A nanobody against a Pop8-like protein from Arctia plantaginis

The starting design is a 119-residue nanobody that sits across a helical patch and a neighbouring strand of its target, the ribonucleases P/MRP subunit Pop8-like domain-containing protein of Arctia plantaginis. All structures and binding changes described here are computed predictions, not experimental observations.

Target sequence, possibly a single domain: MSSQYYYLDIETSTELNALTVRRSIEVAAKSIFGECGAAELNVDVLRSEGRRALLRVHEEKLRKLWAALTLAASELRVLKHSPSLQALI

Starting nanobody: EVQLVESGGGVVQPGGSLRLSCAASGSIFKDNVFAWYRQAPGKQRELVALIIDDEAYGSADSVKGRFTISRVNAKDTVYLQMNSLRPEDTALYYCYMGVPGYYDSDKYWGQGTLVTVSS

Predicted complex (target, then binder):
Amino acid sequence: MSSQYYYLDIETSTELNALTVRRSIEVAAKSIFGECGAAELNVDVLRSEGRRALLRVHEEKLRKLWAALTLAASELRVLKHSPSLQALI
Amino acid sequence: EVQLVESGGGVVQPGGSLRLSCAASGSIFKDNVFAWYRQAPGKQRELVALIIDDEAYGSADSVKGRFTISRVNAKDTVYLQMNSLRPEDTALYYCYMGVPGYYDSDKYWGQGTLVTVSS
Repeated sequence: MSSQYYYLDIETSTELNALTVRRSIEVAAKSIFGECGAAELNVDVLRSEGRRALLRVHEEKLRKLWAALTLAASELRVLKHSPSLQALI
Repeated sequence: EVQLVESGGGVVQPGGSLRLSCAASGSIFKDNVFAWYRQAPGKQRELVALIIDDEAYGSADSVKGRFTISRVNAKDTVYLQMNSLRPEDTALYYCYMGVPGYYDSDKYWGQGTLVTVSS
């Protein structure tokens, strides 16, 4: 199976460390997709500094992650996403 | 320009049913994320249901098992079937469409359709 990663540049409402960002994502995803559906997203938090975080997810999970962040996550806001990490940094 | 037009709201007795419709015009319907939200007086807006492709998800525990989101691509229309309605379901219901973009994403809201559940 071909696997393409996508990277998401997100803004947080307050300064959050990577663990707190991960927990926020998990809570949001569980609220929509349930325990198993949230676990299947397999989101990586690559970086969390100040009010910005960088996430990585497989392309086939991008729309679900985007929906969780946009619709259910009150502390996180998607600024942009790209298959190119360089385009975000 | 993309527009979302809700319809189907109205007054209904407790235990009744309504079906809300959301027609998307001028939109790219494929690959969009659709949702229904509601806002009751004095309450925060809450996510009611979400559909990605053909997979529907409910979000609010208070509506679990009673509300069903669906889509008919041939009509560019998303529906919310509301059954076993209760007075606490009284709210303004909004259709939402998210268009995930390569670097940027567009988000669209309808004007809302009022649902009143009362005898």

Numbering is sequential along each chain and follows no antibody scheme. The nanobody's framework and second binding loop (CDR2) cover target Ile32, Phe33 and Leu71, while its Asp31, Asp53 and Glu55 form salt bridges with target Arg63 or Lys64. CDR3 lies over target Trp66 and reaches the strand at target His81. Each variant is made from, and compared with, the best design so far, called the incumbent. All swaps are in the nanobody.

(1) Phenylalanine in place of Tyr57, valine in place of Tyr96, leucine in place of Gly101 and glutamine in place of Lys107 are together predicted to be harmless. Phe57 still rests on target Ile32 and Phe33 but cannot hydrogen-bond to Lys64, and Val96 loses target Leu71. The backbone bond to target His81 passes from position 101 to Pro100, and residue 107 shifts from target Thr70 to Trp66. New packing by nanobody Val33 and Leu50 may offset the losses. The incumbent stays.

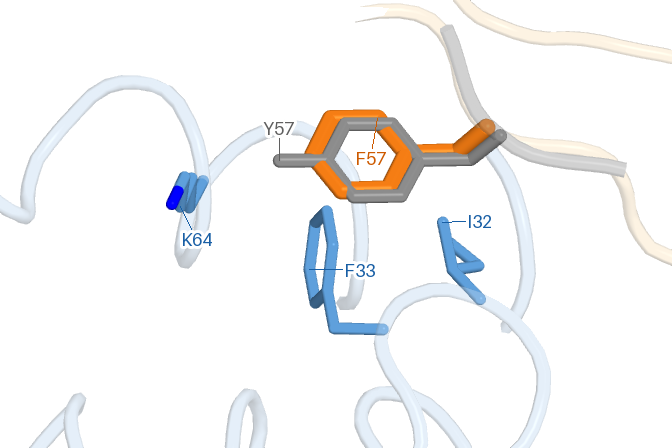
Phenylalanine (orange) in place of Tyr57 (gray), with target Ile32, Phe33 and Lys64 in blue. In every panel, a dashed line is a polar contact in that particular model; some don't hold up in repeat predictions, and the text doesn't count them.

(2) Glycine in place of Ser59 leaves predicted affinity about level. This CDR2 serine only grazes target Ser31, and glycine has no stable contact, so there is apparently little to lose.

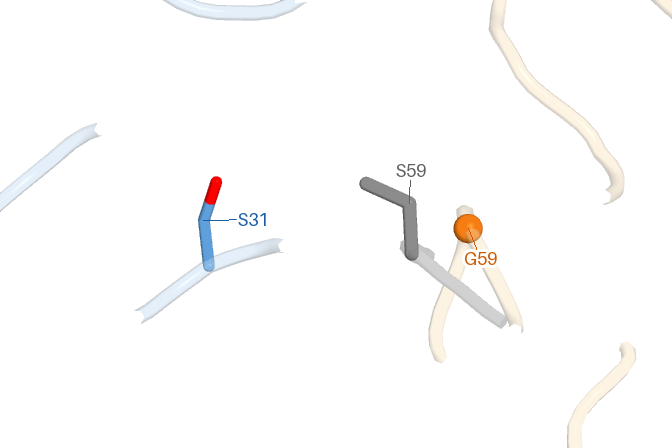
Glycine in place of Ser59, beside target Ser31.

(3) With proline in place of Tyr57 and asparagine in place of Tyr103, predicted affinity is far lower. In the incumbent, Tyr57 engages target Ile32, Phe33 and Lys64, and Tyr103 leans on target Ser82. The variant cannot be placed reliably. Losing two rings or constraining the CDR2 backbone with proline could be responsible.

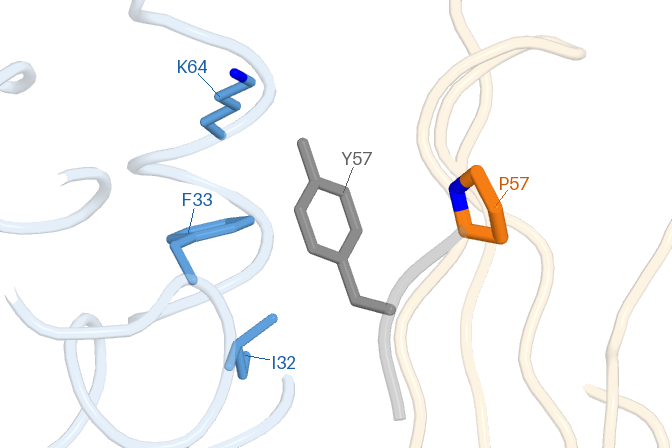
Proline in place of Tyr57, overlaid on the incumbent's pose near target Ile32, Phe33 and Lys64.

(4) Threonine in place of Gly101 is predicted to be neutral. This CDR3 position loses its backbone hydrogen bond to target His81 and merely brushes that residue. A new backbone bond from nanobody Asp31 to target Arg63 may compensate.

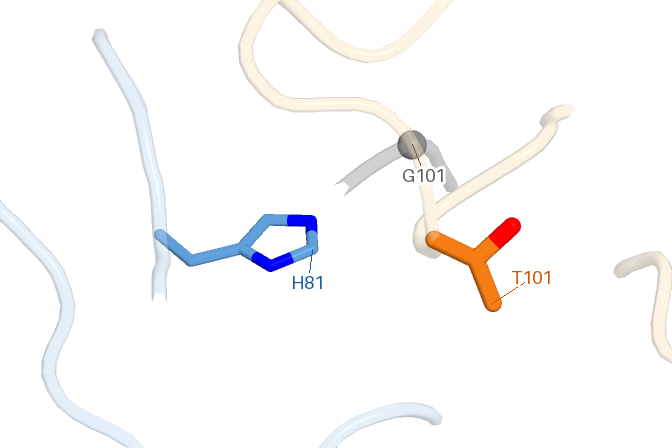
Threonine in place of Gly101, next to target His81.

(5) The variant with serine in place of Gly98 and leucine in place of Tyr103 underperforms in silico. Originally, Gly98 lightly touches target Trp66 and Tyr103 lies against target Ser82. The new pose is uncertain. Leucine may fit the strand less well than a flat ring, but either CDR3 swap could carry the cost.

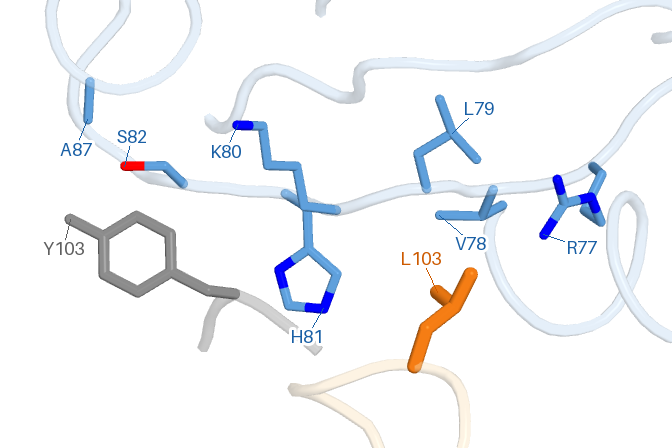
Leucine in place of Tyr103, overlaid on the incumbent's pose near target Lys80, His81 and Ser82.

(6) Glycine in place of Glu55 is predicted to be harmless. CDR2 loses its salt bridge to target Lys64, which suggests that this pairing is dispensable. Nanobody Val33 and Tyr37 also release target Trp66 and Leu71, while nanobody Leu47 and Leu50 pick up target Thr70.

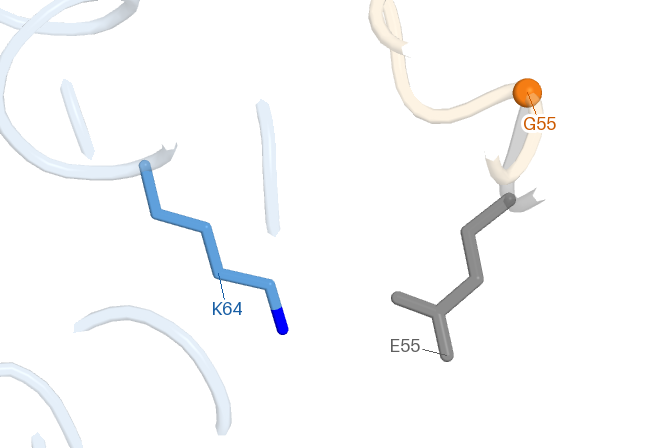
Glycine in place of Glu55, with target Lys64.

(7) Predicted binding hardly changes with glycine in place of both Ala35 and Ser105. Position 35 gives up a faint contact with target Leu71, and position 105 its hydrogen bond and close packing with target Trp66. Nanobody Tyr37 and Leu50 lose contacts too. The contacts do not explain why this costs so little.

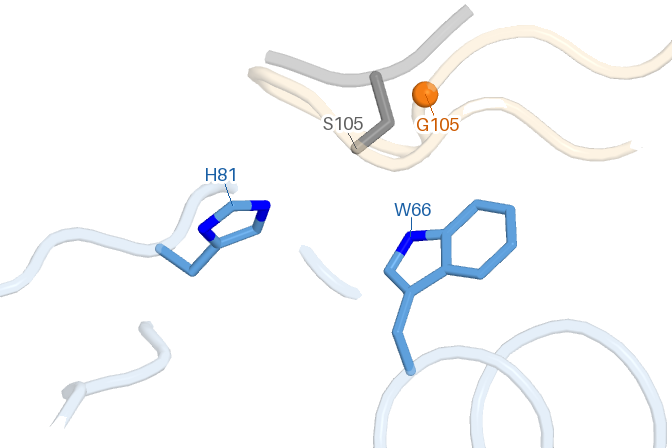
Glycine in place of Ser105, near target Trp66 and His81.

(8) Aspartate in place of Lys107 roughly matches the incumbent in silico. The lysine rests on target Thr70, whereas the shorter aspartate finds no lasting partner. Tolerance of a charge reversal suggests that this CDR3 position does not need a positive charge.

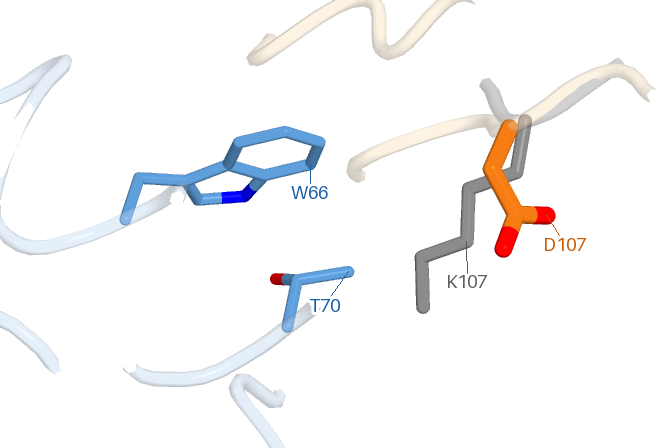
Aspartate in place of Lys107, with target Trp66 and Thr70.

(9) Phenylalanine in place of Tyr57, on its own, is predicted to diminish binding sharply. The swap removes the hydroxyl that can bond to target Lys64, and no reliable pose emerges. The same swap is tolerated in variant 1, so its cost appears to depend on the surrounding sequence, and the lost bond is an incomplete explanation.

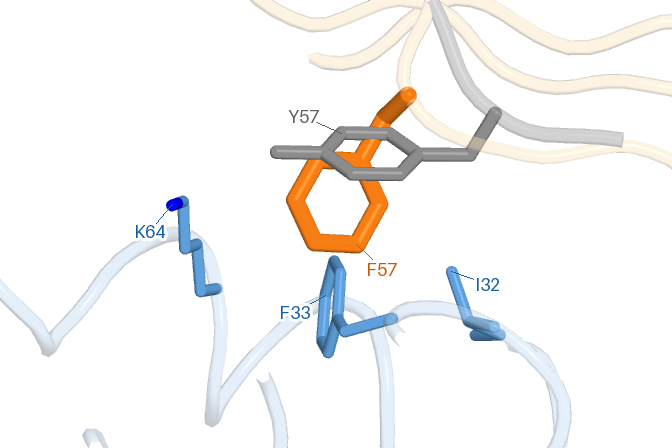
Phenylalanine in place of Tyr57, overlaid on the incumbent's pose beside target Ile32, Phe33 and Lys64.

(10) Asparagine in place of Gly101 has little effect on predicted affinity. Both residues hydrogen-bond to target His81 through the backbone, an interaction that need not depend on the side chain.

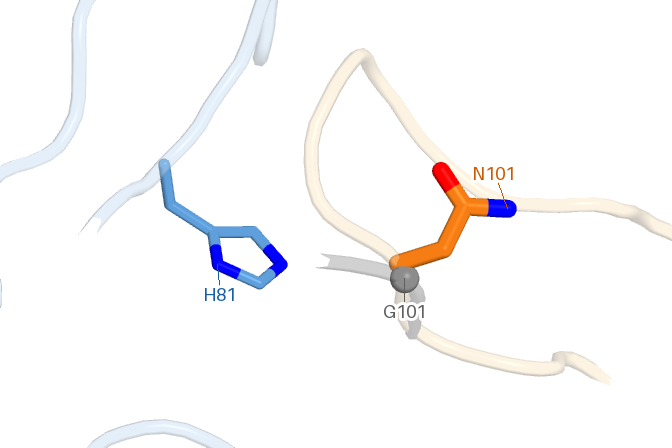
Asparagine in place of Gly101, beside target His81.

(11) Isoleucine in place of Glu55, phenylalanine in place of Tyr57, glutamate in place of Pro100 and glycine in place of Tyr102 are jointly predicted to be very harmful. The first two remove polar partners of target Lys64. The others replace residues that lie against target Arg63, Trp66 and Tyr6. The new contacts are uncertain, and although variant 9 makes Phe57 a suspect, each swap's share is unknown.

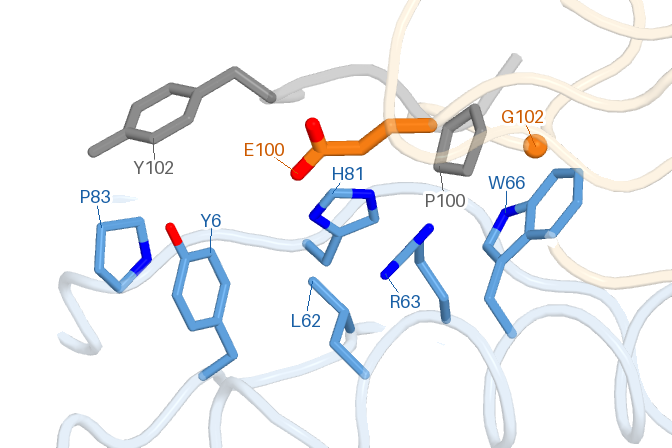
Glutamate in place of Pro100 and glycine in place of Tyr102, overlaid on the incumbent's pose near target Tyr6, Arg63, Trp66 and His81.

(12) Aspartate in place of Val99 is predicted to be neutral. Either residue only skims target Trp66, so the charge probably escapes burial. The backbone bond to target His81 moves from nanobody Gly101 to Pro100. The starting design remains the incumbent.

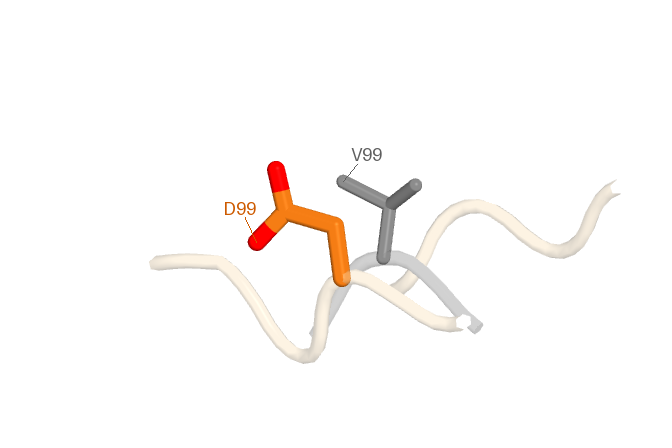
Aspartate in place of Val99, with no target residue close enough to draw.

(13) Leucine in place of Gly58 is predicted to boost binding, and this variant becomes the incumbent. Both residues make only marginal contact with target Ile32, so the contacts do not account for the gain. One possibility is that replacing a flexible glycine steadies CDR2.

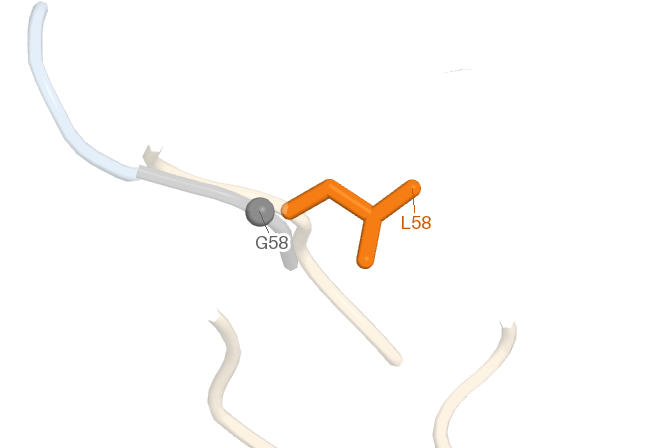
Leucine in place of Gly58, with no target residue near enough to show.

(14) Methionine in place of Ile52 underperforms badly in silico. The isoleucine sits among target Phe33, Arg63 and Lys64, whereas the variant has no dependable pose. This site may suit a compact, branched side chain better than a long, flexible one.

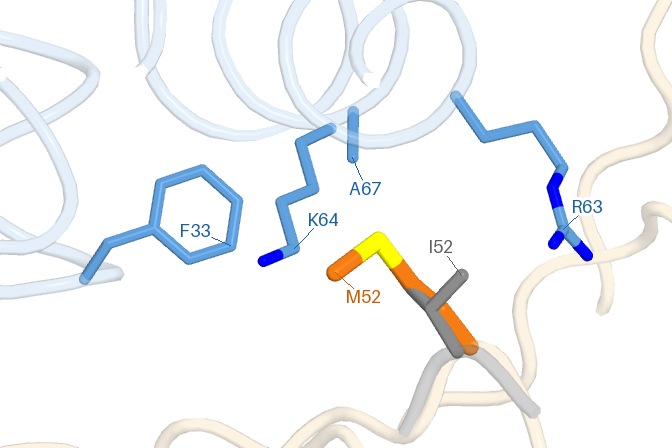
Methionine in place of Ile52, overlaid on the incumbent's pose among target Phe33, Arg63, Lys64 and Ala67.

(15) With lysine in place of Asp31 and threonine in place of Asp53, predicted affinity is much lower. In the incumbent, Asp53 forms a salt bridge with target Arg63, which Asp31 now touches only lightly. The variant's placement is uncertain, but removing both acids and adding a positive charge near an arginine is plausibly unfavourable. Neither swap is tested alone.

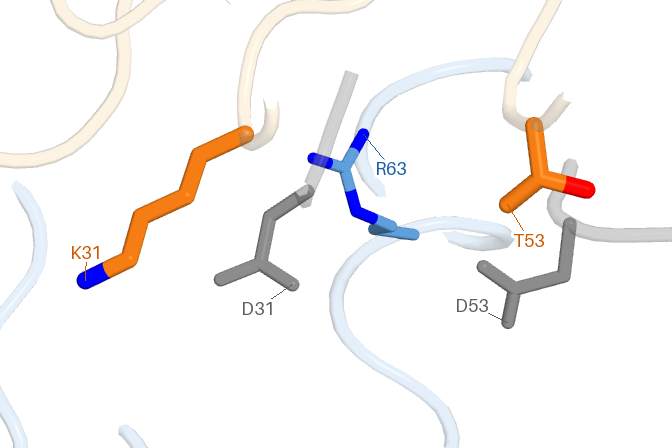
Lysine in place of Asp31 and threonine in place of Asp53, with target Arg63.

(16) The variant with tyrosine in place of Leu50 and histidine in place of Lys107 outperforms the incumbent in silico, and both swaps are carried forward with Leu58. Tyr50 keeps the leucine's contact with target Ile32, adds a hydrogen bond to that residue's backbone and reaches target Leu71. Residue 107 moves from target Thr70 to Trp66, bringing ring against ring. Nanobody Val33 and Ile52 gain target Ala67, while some contacts lapse, including the bond from Tyr57 to target Lys64. Fuller coverage of the helices may explain the gain, though neither swap can be credited separately.

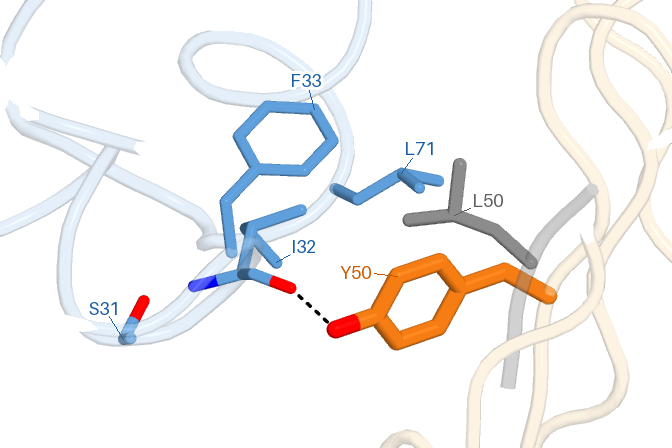
Tyrosine in place of Leu50, with target Ser31, Ile32, Phe33 and Leu71.

(17) Arginine in place of Asn32, isoleucine in place of Pro100, arginine in place of Gly101 and glutamate in place of Tyr102 are together predicted to be helpful, and all four enter the incumbent. Ile100 lies against target Arg63 and Trp66, where the proline by this stage covers only Trp66. Arg101 preserves the backbone bond to target His81, and Glu102 trades the tyrosine's contacts with target Ser82 for its own backbone bond to His81. Nanobody position 32 has no stable target contact before or after. A better-seated CDR3 is a reasonable inference, but no swap is isolated.

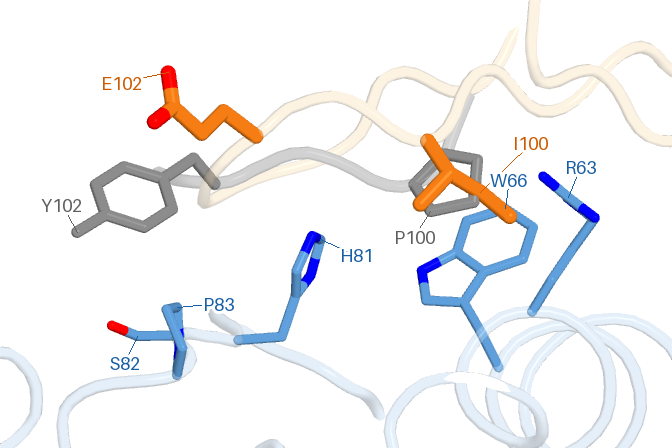
Isoleucine in place of Pro100 and glutamate in place of Tyr102, with target Arg63, Trp66, His81 and Ser82.

(18) Valine in place of Ile52 and leucine in place of Gly98 leave predicted affinity essentially unchanged, and neither is kept. Val52 holds target Phe33 and Ala67 and exchanges Leu71 for Lys64, consistent with a preference for branched residues here. Leu98 meets target Trp66 more fully than glycine does, and Glu55 regains its salt bridge to target Lys64. Contacts lost by nanobody Val33 and Tyr37 may cancel these gains.

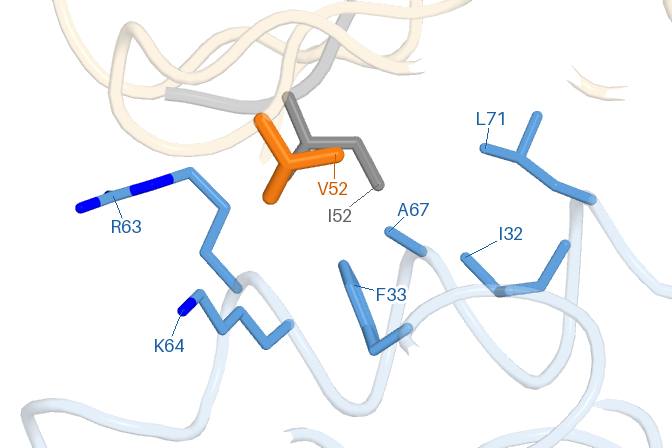
Valine in place of Ile52, among target Phe33, Lys64, Ala67 and Leu71.

(19) Serine in place of Phe29 and glycine in place of Asp104 are together predicted to diminish binding. Position 29 has no lasting target contact in either form, and position 104 only grazes target His81, so the contacts offer no explanation. The swaps may instead loosen CDR1 or CDR3.

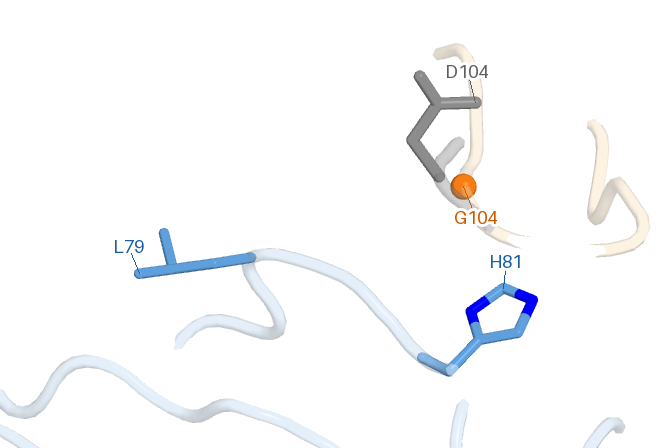
Glycine in place of Asp104, near target Leu79 and His81.

The best design overall is variant 17, which carries Arg32, Tyr50, Leu58, Ile100, Arg101, Glu102 and His107. It far outperforms the starting design in silico, and its interface is modelled with confidence.

Final nanobody: EVQLVESGGGVVQPGGSLRLSCAASGSIFKDRVFAWYRQAPGKQRELVAYIIDDEAYLSADSVKGRFTISRVNAKDTVYLQMNSLRPEDTALYYCYMGVIREYDSDHYWGQGTLVTVSS

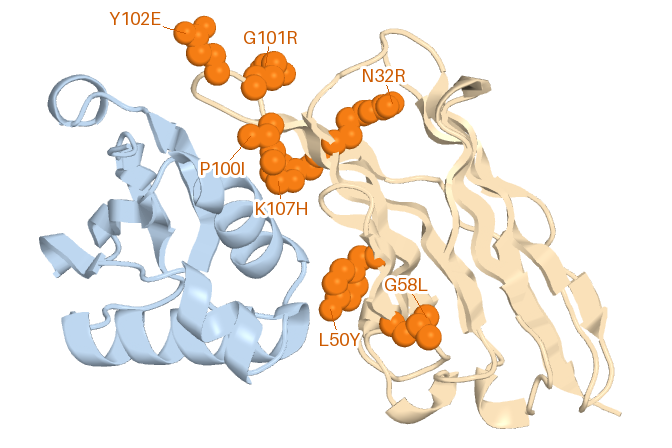
The final complex, with the target in pale blue, the nanobody in pale orange and the side chains that differ from the start as orange spheres.

Against this target, the predictions favour broad nonpolar coverage of the helical patch formed by target Ile32, Phe33, Ala67 and Leu71. The nanobody supplies it with Val33, Leu47, Tyr96, a compact branched residue at 52, and tyrosines at 50 and 57. Tyrosine appears well suited to this surface because it can both pack and hydrogen-bond, and Tyr37 and Tyr50 each reach the target backbone. Leucine is preferred to glycine at 58 despite making little contact.

Around target Arg63, the predictions favour keeping the nanobody's acidic pair, Asp31 and Asp53. In the best design, target Trp66 is met by nonpolar Ile100, the small polar Ser105 and the ring of His107. Nanobody residues 101 to 103 hold target His81 through their backbones, which may explain why position 101 accepts varied side chains. Ser59, Glu55 and even Ser105 appear replaceable in the starting design.

The predictions disfavour methionine at 52 and the combined loss of the acids near target Arg63. Replacing Tyr57 is risky, being tolerated in only one combination. Caution also applies to Tyr103, Phe29 and Asp104, although each is changed only alongside another swap.